Substitutions in a nanobody directed at a haloacid dehalogenase

The nanobody covers a patch of helices and loops on a haloacid dehalogenase from Gammaproteobacteria. This surface combines acidic side chains, hydrophobic residues and exposed backbone.

Target sequence: MRLIIFDIDGTLVSGASSEARFARFLWQQGALGLRQLAAFAWFTLRYLPRFGRHVMQKNKAYLSGHSERHIADLATRFVAEVLPEVLSPAVVERLRHHQQAGDRVVLLSGTPQFIADALAEALEVREAIGARCCTENGVFTAAPPRRHPYGPTKIDAAETLAAHAKLPLDEAVAFGDSINDAYLFRVVGEAIAVEPDRRLSREAVGAGWEIITGQASPMA

Starting nanobody: EVQLLESGGGEVQPGGSLRLSCAASGFTPSIKRMSWYRQAPGKQREWVSTITSGGRTKYAESVKGRFTISRDNAKNTLYLQMSSLRAEDTAVYYCAAFILRSGPGVSPSDRLKEYWGQGTLVTVKP

Predicted structure:
């Protein structure tokens, strides 16, 4: 039994990020009004100096004013109605293979925790760590996320998942798609790069990490 | 604080065998994953093989079936048994250990610490 860690965006979910797709879903549901749009714009201006190019990844202000329960319900619908069309068949097959082998499968992503949780439930995964968005009295605020697993901080999150599973991280398997996953890849026992970006591709060749496409491979 | 010392390199004829050793000292009981790398003259360093704390092994395609990685946890020593050596195996071979740091004050970017040996030269003569 090993810990098997899957990234979501660019790995399980192809194309546009799960968060970007969720924001579009909220727009289509009428859940992004003037308050949310103004908060999102204000966040960008207020935090651009602090976060630079990463300001959009940190900007969760579009959630401002919504209850946690309402957003969680919308995330469940979103995962059921939108994400199945964009899940990578090859990666889901690898996830199911590990589940059938009795391995402990977990999700680790920079996407909001409520999206990660909804996807974990849909995939029958016990645990997921995503970005922890700020709330007060059960209502989202415009503040930056309290936890955002990205690049080196994925190591901390992976150690938490490994501790919960009571499995060694250095025997774990990790799936990811970008150079930001390389930090985690260097500490796990086996790393699989899914349609990696150019920088991750170079490191994968030099480190002997497996490279796969997001599409199902022809059978042997 | 961790020190890695490779040995066992030398000259060998094509088809010959060598056994490399890497002795680890310092906080060696905490070393979880160890690897061999090599660097031929004028080339980038390339990965050769890895062994985990649980004994799982992986090999580069170019050495699979010819090289065997092993470790002796009691001696804190990593081995690379090389057989059927070819001219393209000529390189300086490096031992590497990868350690996760933990505790107060360790930032996420500082969680991984890499330790490298000084290298041992393997020459396969025509």
């Amino acid at each position: 039994m090993r810990l098997i860690i899957f990234d979501i965006d660019g790995t399980l979910v192809s194309g546009a990020s799960s968060e970007a797709r969720f924001a579009r879903f909220l727009w289509q549901q009428g859940a992004l009004g003037l308050r949310q749009l103004a908060a999102f714009a204000w966040f960008t201006l207020r935090y651009l100096p602090r976060f630079g190019r990463h300001v959009m990844q940190k900007n969760k202000a579009y959630l401002s004013g919504h209850s946690e329960r309402h957003i969680a319900d919308l995330a469940t619908r979103f995962v059921a109605e939108v994400l199945p069309e964009v899940l990578s068949p090859a990666v889901v097959e690898r996830l199911r293979h590990h589940q059938q082998a009795g391995d402990r499968v977990v999700l680790l992503s920079g996407t909001p925790q409520f999206i990660a949780d909804a996807l974990a439930e849909a995939l029958e995964v016990r645990e997921a760590i995503g970005a922890r968005c700020c709330t007060e009295n059960g209502v989202f605020t415009a503040a930056p996320p309290r936890r955002h697993p990205y690049g080196p901080t994925k190591i901390d999150a992976a150690e938490t998942l490994a501790a919960h599973a009571k499995l060694p991280l250095d025997e774990a398997v990790a799936f990811g798609d970008s150079i930001n996953d390389a930090y985690l890849f260097r500490v796990v026992g086996e790393a699989i790069a899914v349609e990696p970006d150019r920088r991750l591709s170079r490191e994968a060749v030099g480190a002997g990490w497996e490279i796969i496409t997001g599409q199902a491979s022809p059978m042997a | 604080e961790v020190q890695l010392l490779e040995s066992g390199g030398g000259e060998v004829q094509p088809g010959g065998s060598l056994r490399l050793s890497c002795a680890a000292s310092g906080f060696t009981p905490s070393i979880k994953r160890m690897s061999w790398y090599r660097q031929a003259p004028g080339k980038q360093r390339e990965w050769v093989s890895t062994i985990t704390s649980g004994g799982r092994t992986k090999y580069a395609e170019s050495v699979k079936g010819r090289f065997t990685i092993s470790r002796d946890n009691a001696k804190n020593t990593l081995y690379l048994q090389m057989s059927s050596l070819r001219a393209e195996d000529t390189a300086v071979y490096y031992c590497a250990a990868f350690i996760l740091r933990s505790g107060p004050g360790v930032s996420p970017s500082d969680r991984l610490k890499e330790y490298w040996g000084q290298g041992t030269l393997v020459t396969v003569k025509p």

Numbering is sequential along each chain and follows no antibody scheme. All structures are computer models, and every effect on binding is predicted from them rather than measured. Each mutant is built from and compared with the reference, the best design up to that point. Substituted residues always belong to the nanobody.

1. Arg33 to Tyr and Pro108 to Phe, placed together in the starting design, seem unfavorable to predicted binding. In CDR1, Arg33 hydrogen-bonds to the backbone of target Arg186 and Val188, while Pro108 in CDR3 rests against target Pro152. The mutant cannot be placed reliably on the target, and neither substitution can be blamed alone.

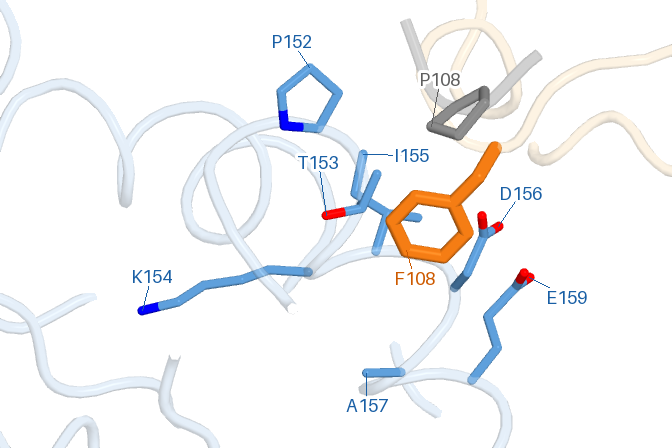
Pro108 to Phe, overlaid on the reference pose, with the old side chain gray, the new one orange and target residues, including Pro152 and Asp156, blue. Dashes in these pictures mark polar contacts in a single prediction; the text counts only contacts that most of the models share.

2. The mutant with Ser53 to Gly and Ser109 to Tyr is predicted to bind more strongly than the reference. Gly53 in CDR2 gives up a side-chain hydrogen bond to target Asp170 but keeps the backbone one. In CDR3, Ser109 only grazes target Pro152, whereas Tyr109 lies against target Pro152 and Tyr183. Either change may help, and both are carried forward.

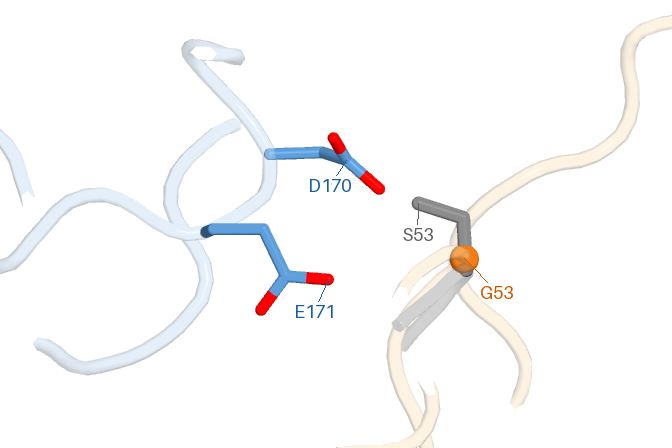
Ser53 to Gly, beside target Asp170 and Glu171.

3. When Pro29 to Gly is introduced, the modelled complex is weaker. Pro29 in CDR1 has no consistent contact with the target and the mutant's placement is uncertain, so the contacts offer no explanation. The reference stands.

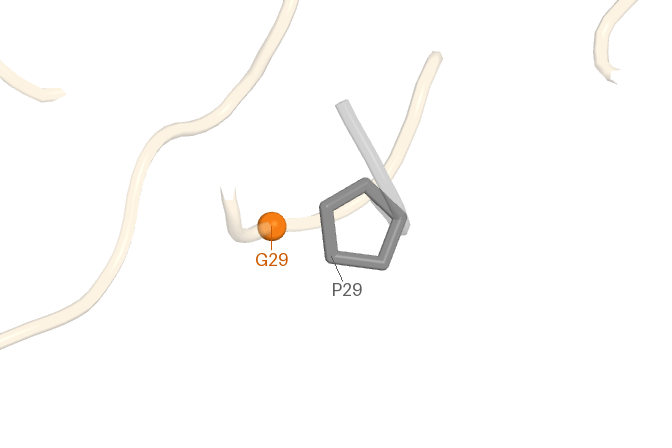
Pro29 to Gly, overlaid on the reference pose, with no target residue close enough to draw.

4. With Arg33 to Lys and Tyr109 to Leu, the nanobody becomes a tighter predicted binder. Lys33 hydrogen-bonds to the backbone of target Arg186 and Val188, where the reference's arginine reaches only Arg186. Leu109 loses the tyrosine's packing and merely brushes target Pro152, while nanobody Phe98 settles against target Arg186. The ring at 109 thus appears dispensable. Both substitutions are kept.

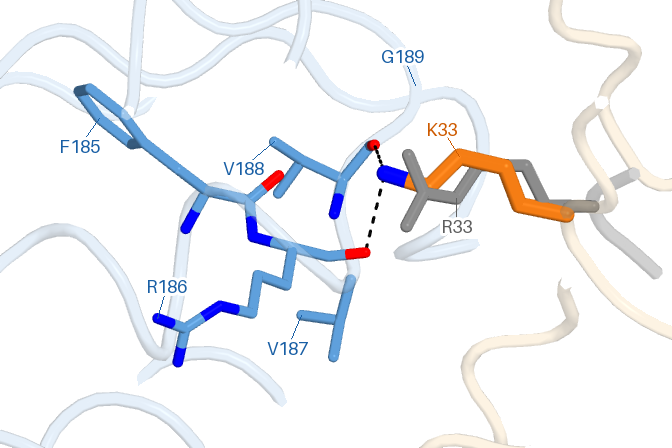
Arg33 to Lys, with target residues Phe185 through Gly189.

5. Thr52 to His appears strongly unfavorable to predicted binding and is dropped. Thr52 in CDR2 both hydrogen-bonds to and lies against target Glu171. No dependable binding mode emerges with histidine, whose ring may be too large for this spot.

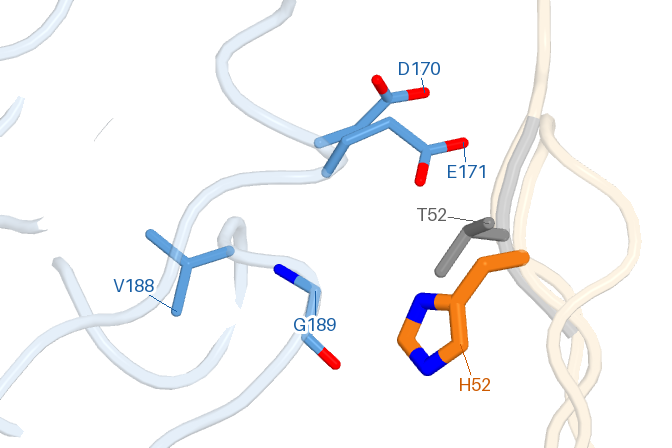
Thr52 to His, near target Asp170, Glu171, Val188 and Gly189.

6. The mutant combining Phe98 to Asp and Leu112 to Phe is a far weaker predicted binder. Both original CDR3 residues lean on target Arg186. Asp98 hardly reaches it, while Phe112 contacts target Arg186 and Val187, and nanobody Glu114 gains a salt bridge to Arg186. Lost packing at 98 or a poorer fit at 112 may outweigh these gains. Neither substitution is kept.

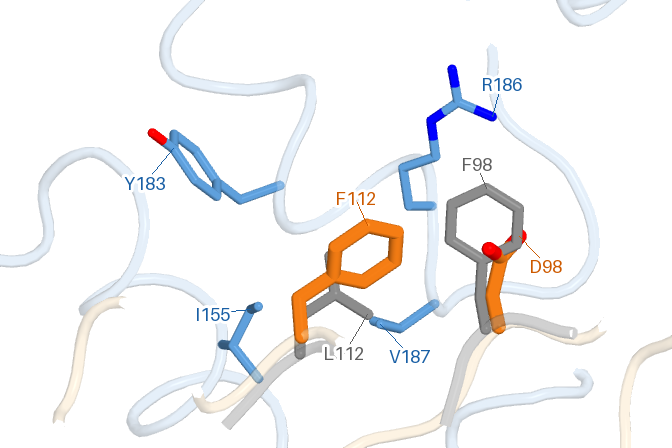
Leu112 to Phe and Phe98 to Asp, with target Ile155, Tyr183, Arg186 and Val187.

7. When Lys33 to Trp and Gly53 to Tyr are introduced, the computed complex is much weaker. Lys33 bonds to the target backbone at Arg186 and Val188, and the backbone of Gly53 bonds to target Asp170. Large rings may crowd either site, although the mutant's position is too uncertain to tell. The reference is unchanged.

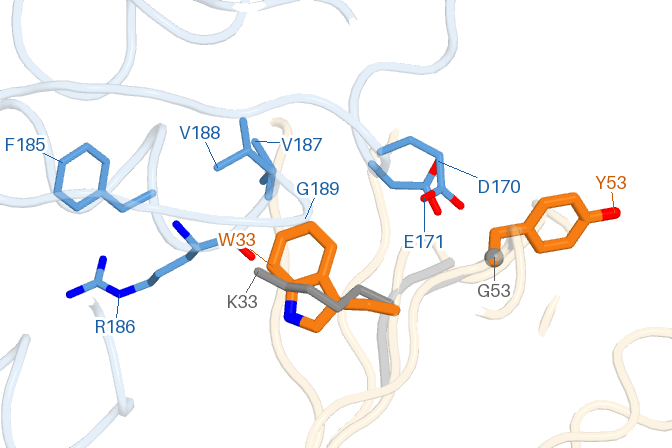
Lys33 to Trp and Gly53 to Tyr, overlaid on the reference pose near target Asp170, Arg186 and Val188.

8. Once Gly53 to Ala is introduced, the nanobody becomes a weaker predicted binder. The backbone hydrogen bond to target Asp170 fades to a marginal contact. Nanobody Phe98 also leaves target Arg186, although nanobody Arg111 gains packing against target Ile155. Even a methyl group may hinder the close approach of CDR2, and glycine stays.

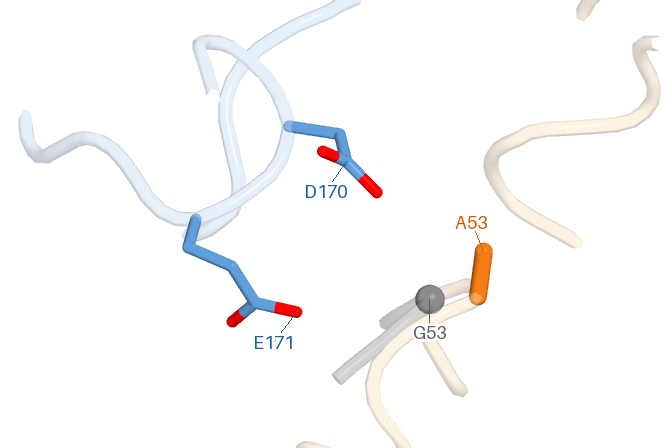
Gly53 to Ala, beside target Asp170 and Glu171.

9. Arg56 to Tyr seems unfavorable to modelled binding and is not kept. Arg56 in CDR2 lies against the like-charged target Arg2 but forms a salt bridge with target Glu171. Tyrosine keeps the Arg2 contact and hydrogen-bonds to target Glu190, which also pairs with nanobody Lys58. The original salt bridge may be worth more than these gains and the relief from repulsion.

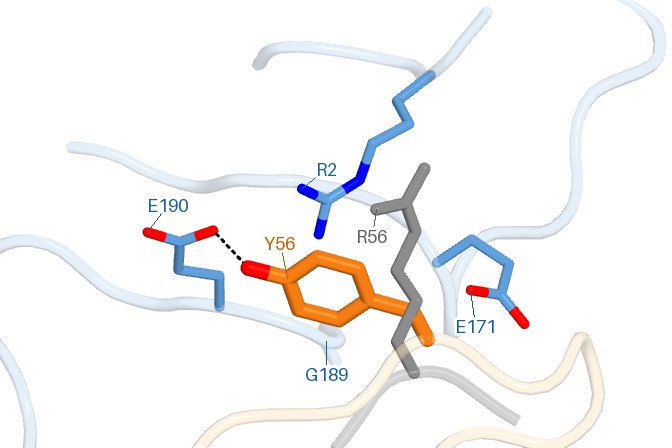
Arg56 to Tyr, with target Arg2, Glu171 and Glu190.

10. The Lys33 to Gln mutant is predicted to bind more strongly and becomes the reference. In place of lysine's side-chain bonds, Gln33 rests on target Arg186 and bonds to it backbone to backbone. Nanobody framework residues Tyr37 and Trp47 gain contacts with target Gly206. Nanobody Lys32 moves from target Asp170 to Val187, and Thr52 releases target Glu171. The shorter, neutral side chain may let the nanobody seat itself better.

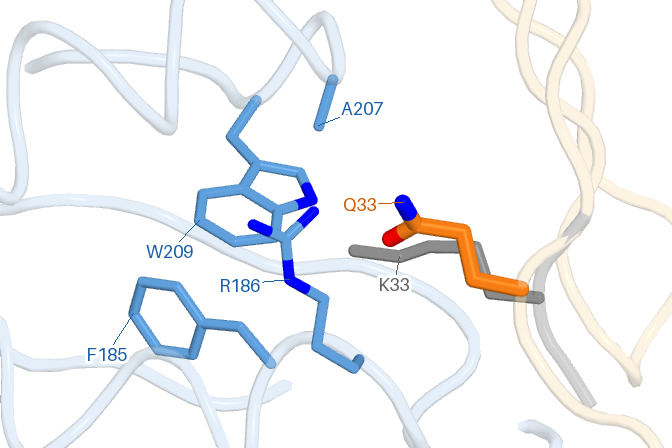
Lys33 to Gln, with the earlier nanobody overlaid on the new pose near target Phe185, Arg186, Ala207 and Trp209.

11. When Lys32 to Phe is introduced, the predicted complex is far weaker. Lys32 in CDR1 lies against target Val187, whereas the mutant has no well-defined placement. A rigid, nonpolar ring may be ill suited to a site bordered by target Asp170. Lysine is retained.

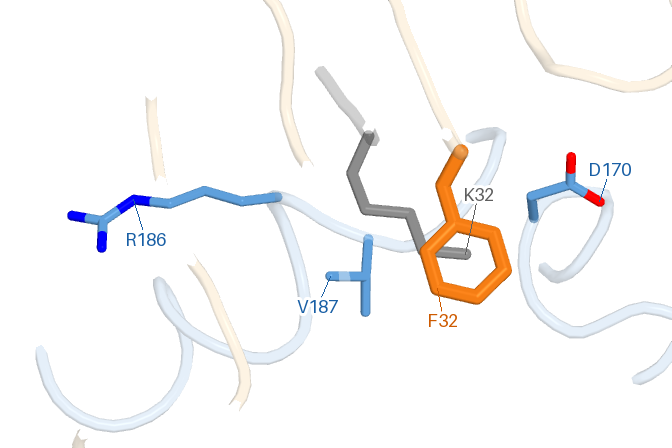
Lys32 to Phe, near target Asp170, Arg186 and Val187.

12. With Leu112 to Ile, the nanobody becomes a much weaker predicted binder. Both isomers contact target Ile155, Tyr183, Arg186 and Val187. Elsewhere, however, nanobody Gln33 loses its hold on target Arg186, and nanobody Lys32 and Thr52 return to target Asp170 and Glu171, respectively. Branching nearer the backbone may shift the whole interface. Leucine stays.

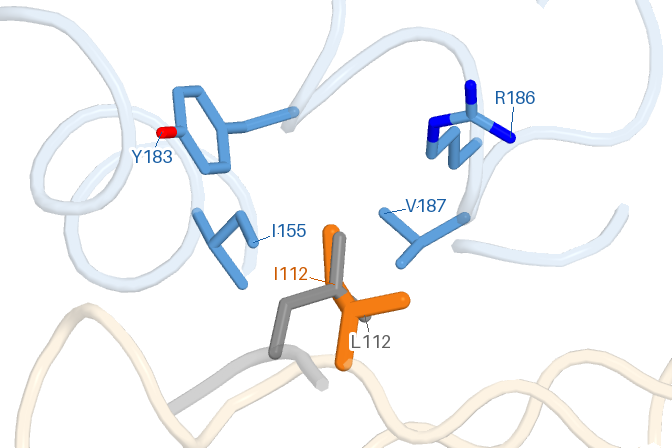
Leu112 to Ile, among target Ile155, Tyr183, Arg186 and Val187.

13. Gln33 to Phe with Pro108 to Tyr appears highly unfavorable to computed binding, and both are dropped. Gln33 engages target Arg186, while Pro108 only skims target Pro152, Thr153 and Asp156. The mutant yields no trustworthy arrangement. As in mutant 1, rings enter both positions together, so their effects cannot be separated.

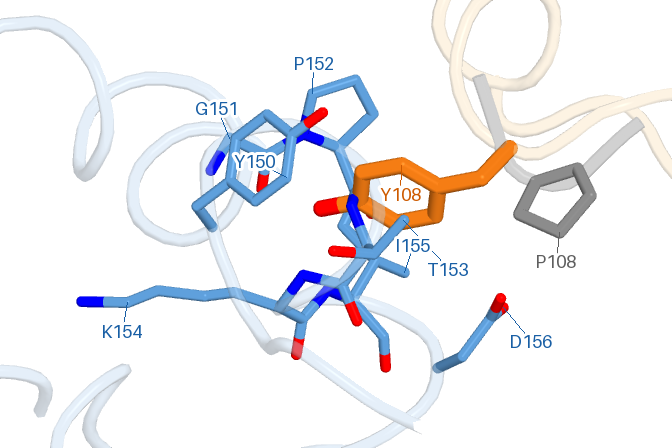
Pro108 to Tyr, overlaid on the reference pose beside target residues Tyr150 through Asp156.

14. The mutant with Phe98 to His and Arg111 to Ile is predicted to bind far more weakly. Phe98 rests on target Arg186, and Arg111 in CDR3 forms salt bridges with target Asp156 and Glu159. The new contacts are uncertain, but isoleucine cannot pair with those acids, and histidine may pack less well. The reference stands.

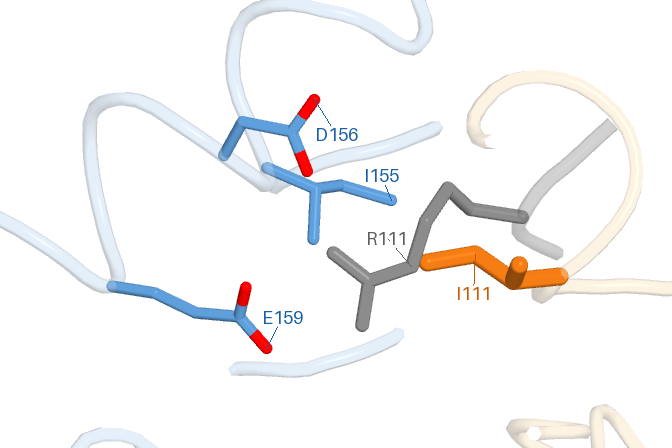
Arg111 to Ile, overlaid on the reference pose near target Ile155, Asp156 and Glu159.

15. When Lys58 to Thr and Arg111 to Asn are introduced, the modelled complex is much weaker. In the reference, Lys58 of CDR2 contacts target Gly208 and Arg111 pairs with target Asp156 and Glu159. The mutant cannot be positioned with confidence. Loss of charge at 111, shared with mutant 14, is a plausible but unisolated cause. Neither substitution is kept.

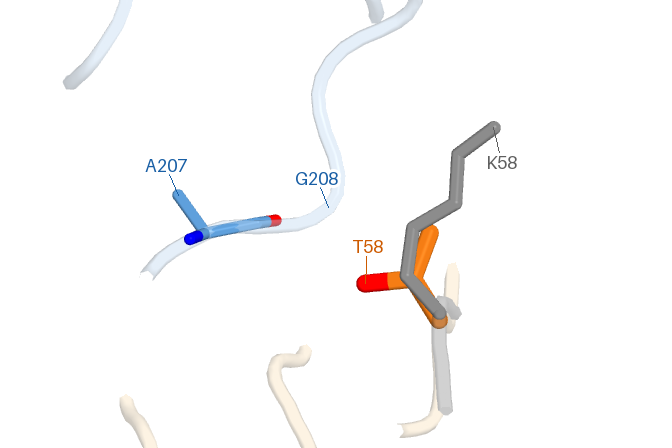
Lys58 to Thr, overlaid on the reference pose beside target Ala207 and Gly208.

16. Once Pro29 to Gly is introduced into the current reference, the nanobody becomes a tighter predicted binder, and the substitution is carried forward. Neither residue makes lasting contact with the target, so direct contacts do not explain the reversal from mutant 3. A more flexible CDR1 may help only alongside the intervening changes at 33 and 109.

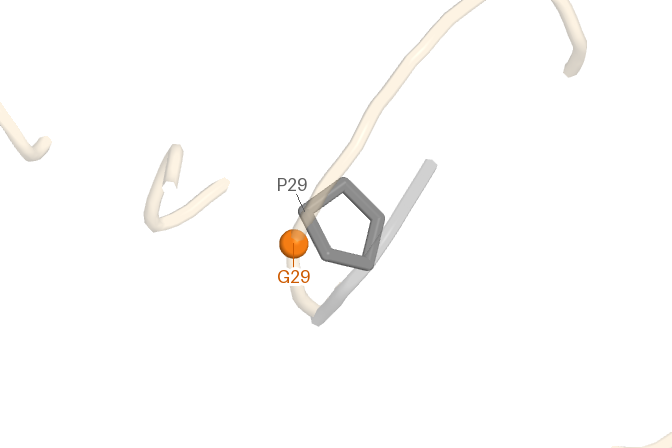
Pro29 to Gly, with no target residue close enough to draw.

17. Thr52 to Lys seems unfavorable to predicted binding. Lysine keeps threonine's contact with target Gly189 and adds hydrogen bonds to the backbone of target Phe185, Arg186 and Val188. However, nanobody Gln33 and Trp47 lose their bonds to the backbone of target Arg186 and Gly206, respectively, which may cost more than is gained. Threonine stays.

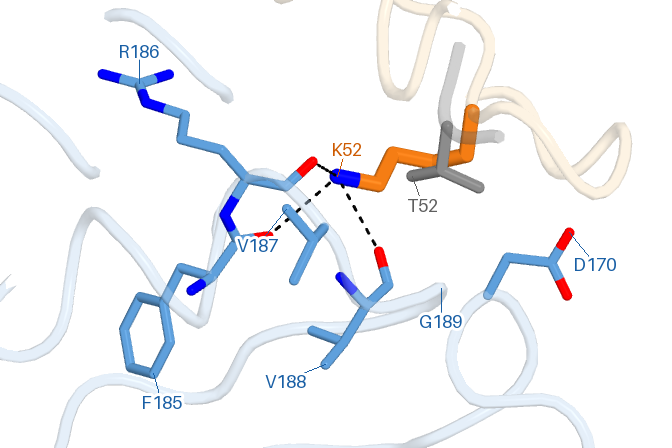
Thr52 to Lys, with target Asp170 and Phe185 through Gly189.

The best design overall is mutant 16, which carries Pro29 to Gly, Arg33 to Gln, Ser53 to Gly and Ser109 to Leu. Its interface is confidently modelled, and it is predicted to bind far better than the starting nanobody.

Final nanobody: EVQLLESGGGEVQPGGSLRLSCAASGFTGSIKQMSWYRQAPGKQREWVSTITGGGRTKYAESVKGRFTISRDNAKNTLYLQMSSLRAEDTAVYYCAAFILRSGPGVSPLDRLKEYWGQGTLVTVKP

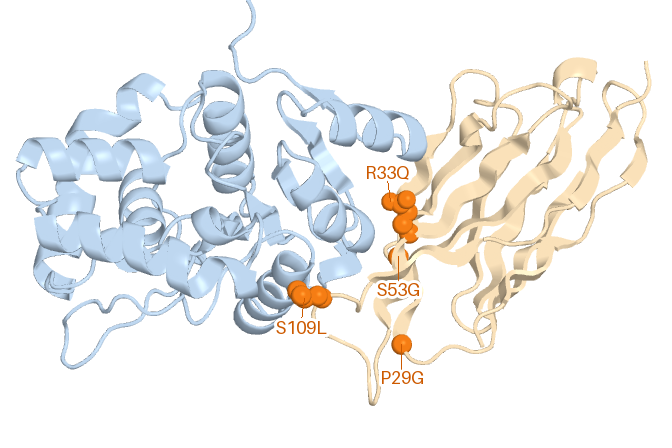
The final complex, with the target pale blue, the nanobody pale orange and side chains that differ from the start shown as orange spheres.

The predictions favor a binder centered on target Arg186. Nanobody Gln33 bonds to its backbone, Phe98 rests against it, and Leu112 fits between it and target Ile155, Tyr183 and Val187. Around this core, positive side chains suit the target's acids: Arg111 for Asp156 and Glu159, Lys32 for Asp170, and Arg56 for Glu171 or Glu190. Small residues are preferred at nanobody positions 52 (Thr) and 53 (Gly). Framework Tyr37 and Trp47, never varied here, engage the target backbone around Gly206, while the value of Gly29 depends on the surrounding sequence.

The predictions disfavor Ile at 112, larger side chains at 52 or 53, and the aromatic residues tried at 32 and 56. Rings at 33 or 108, polar residues at 98 and loss of charge at 111 also look unfavorable, although that evidence comes only from paired substitutions.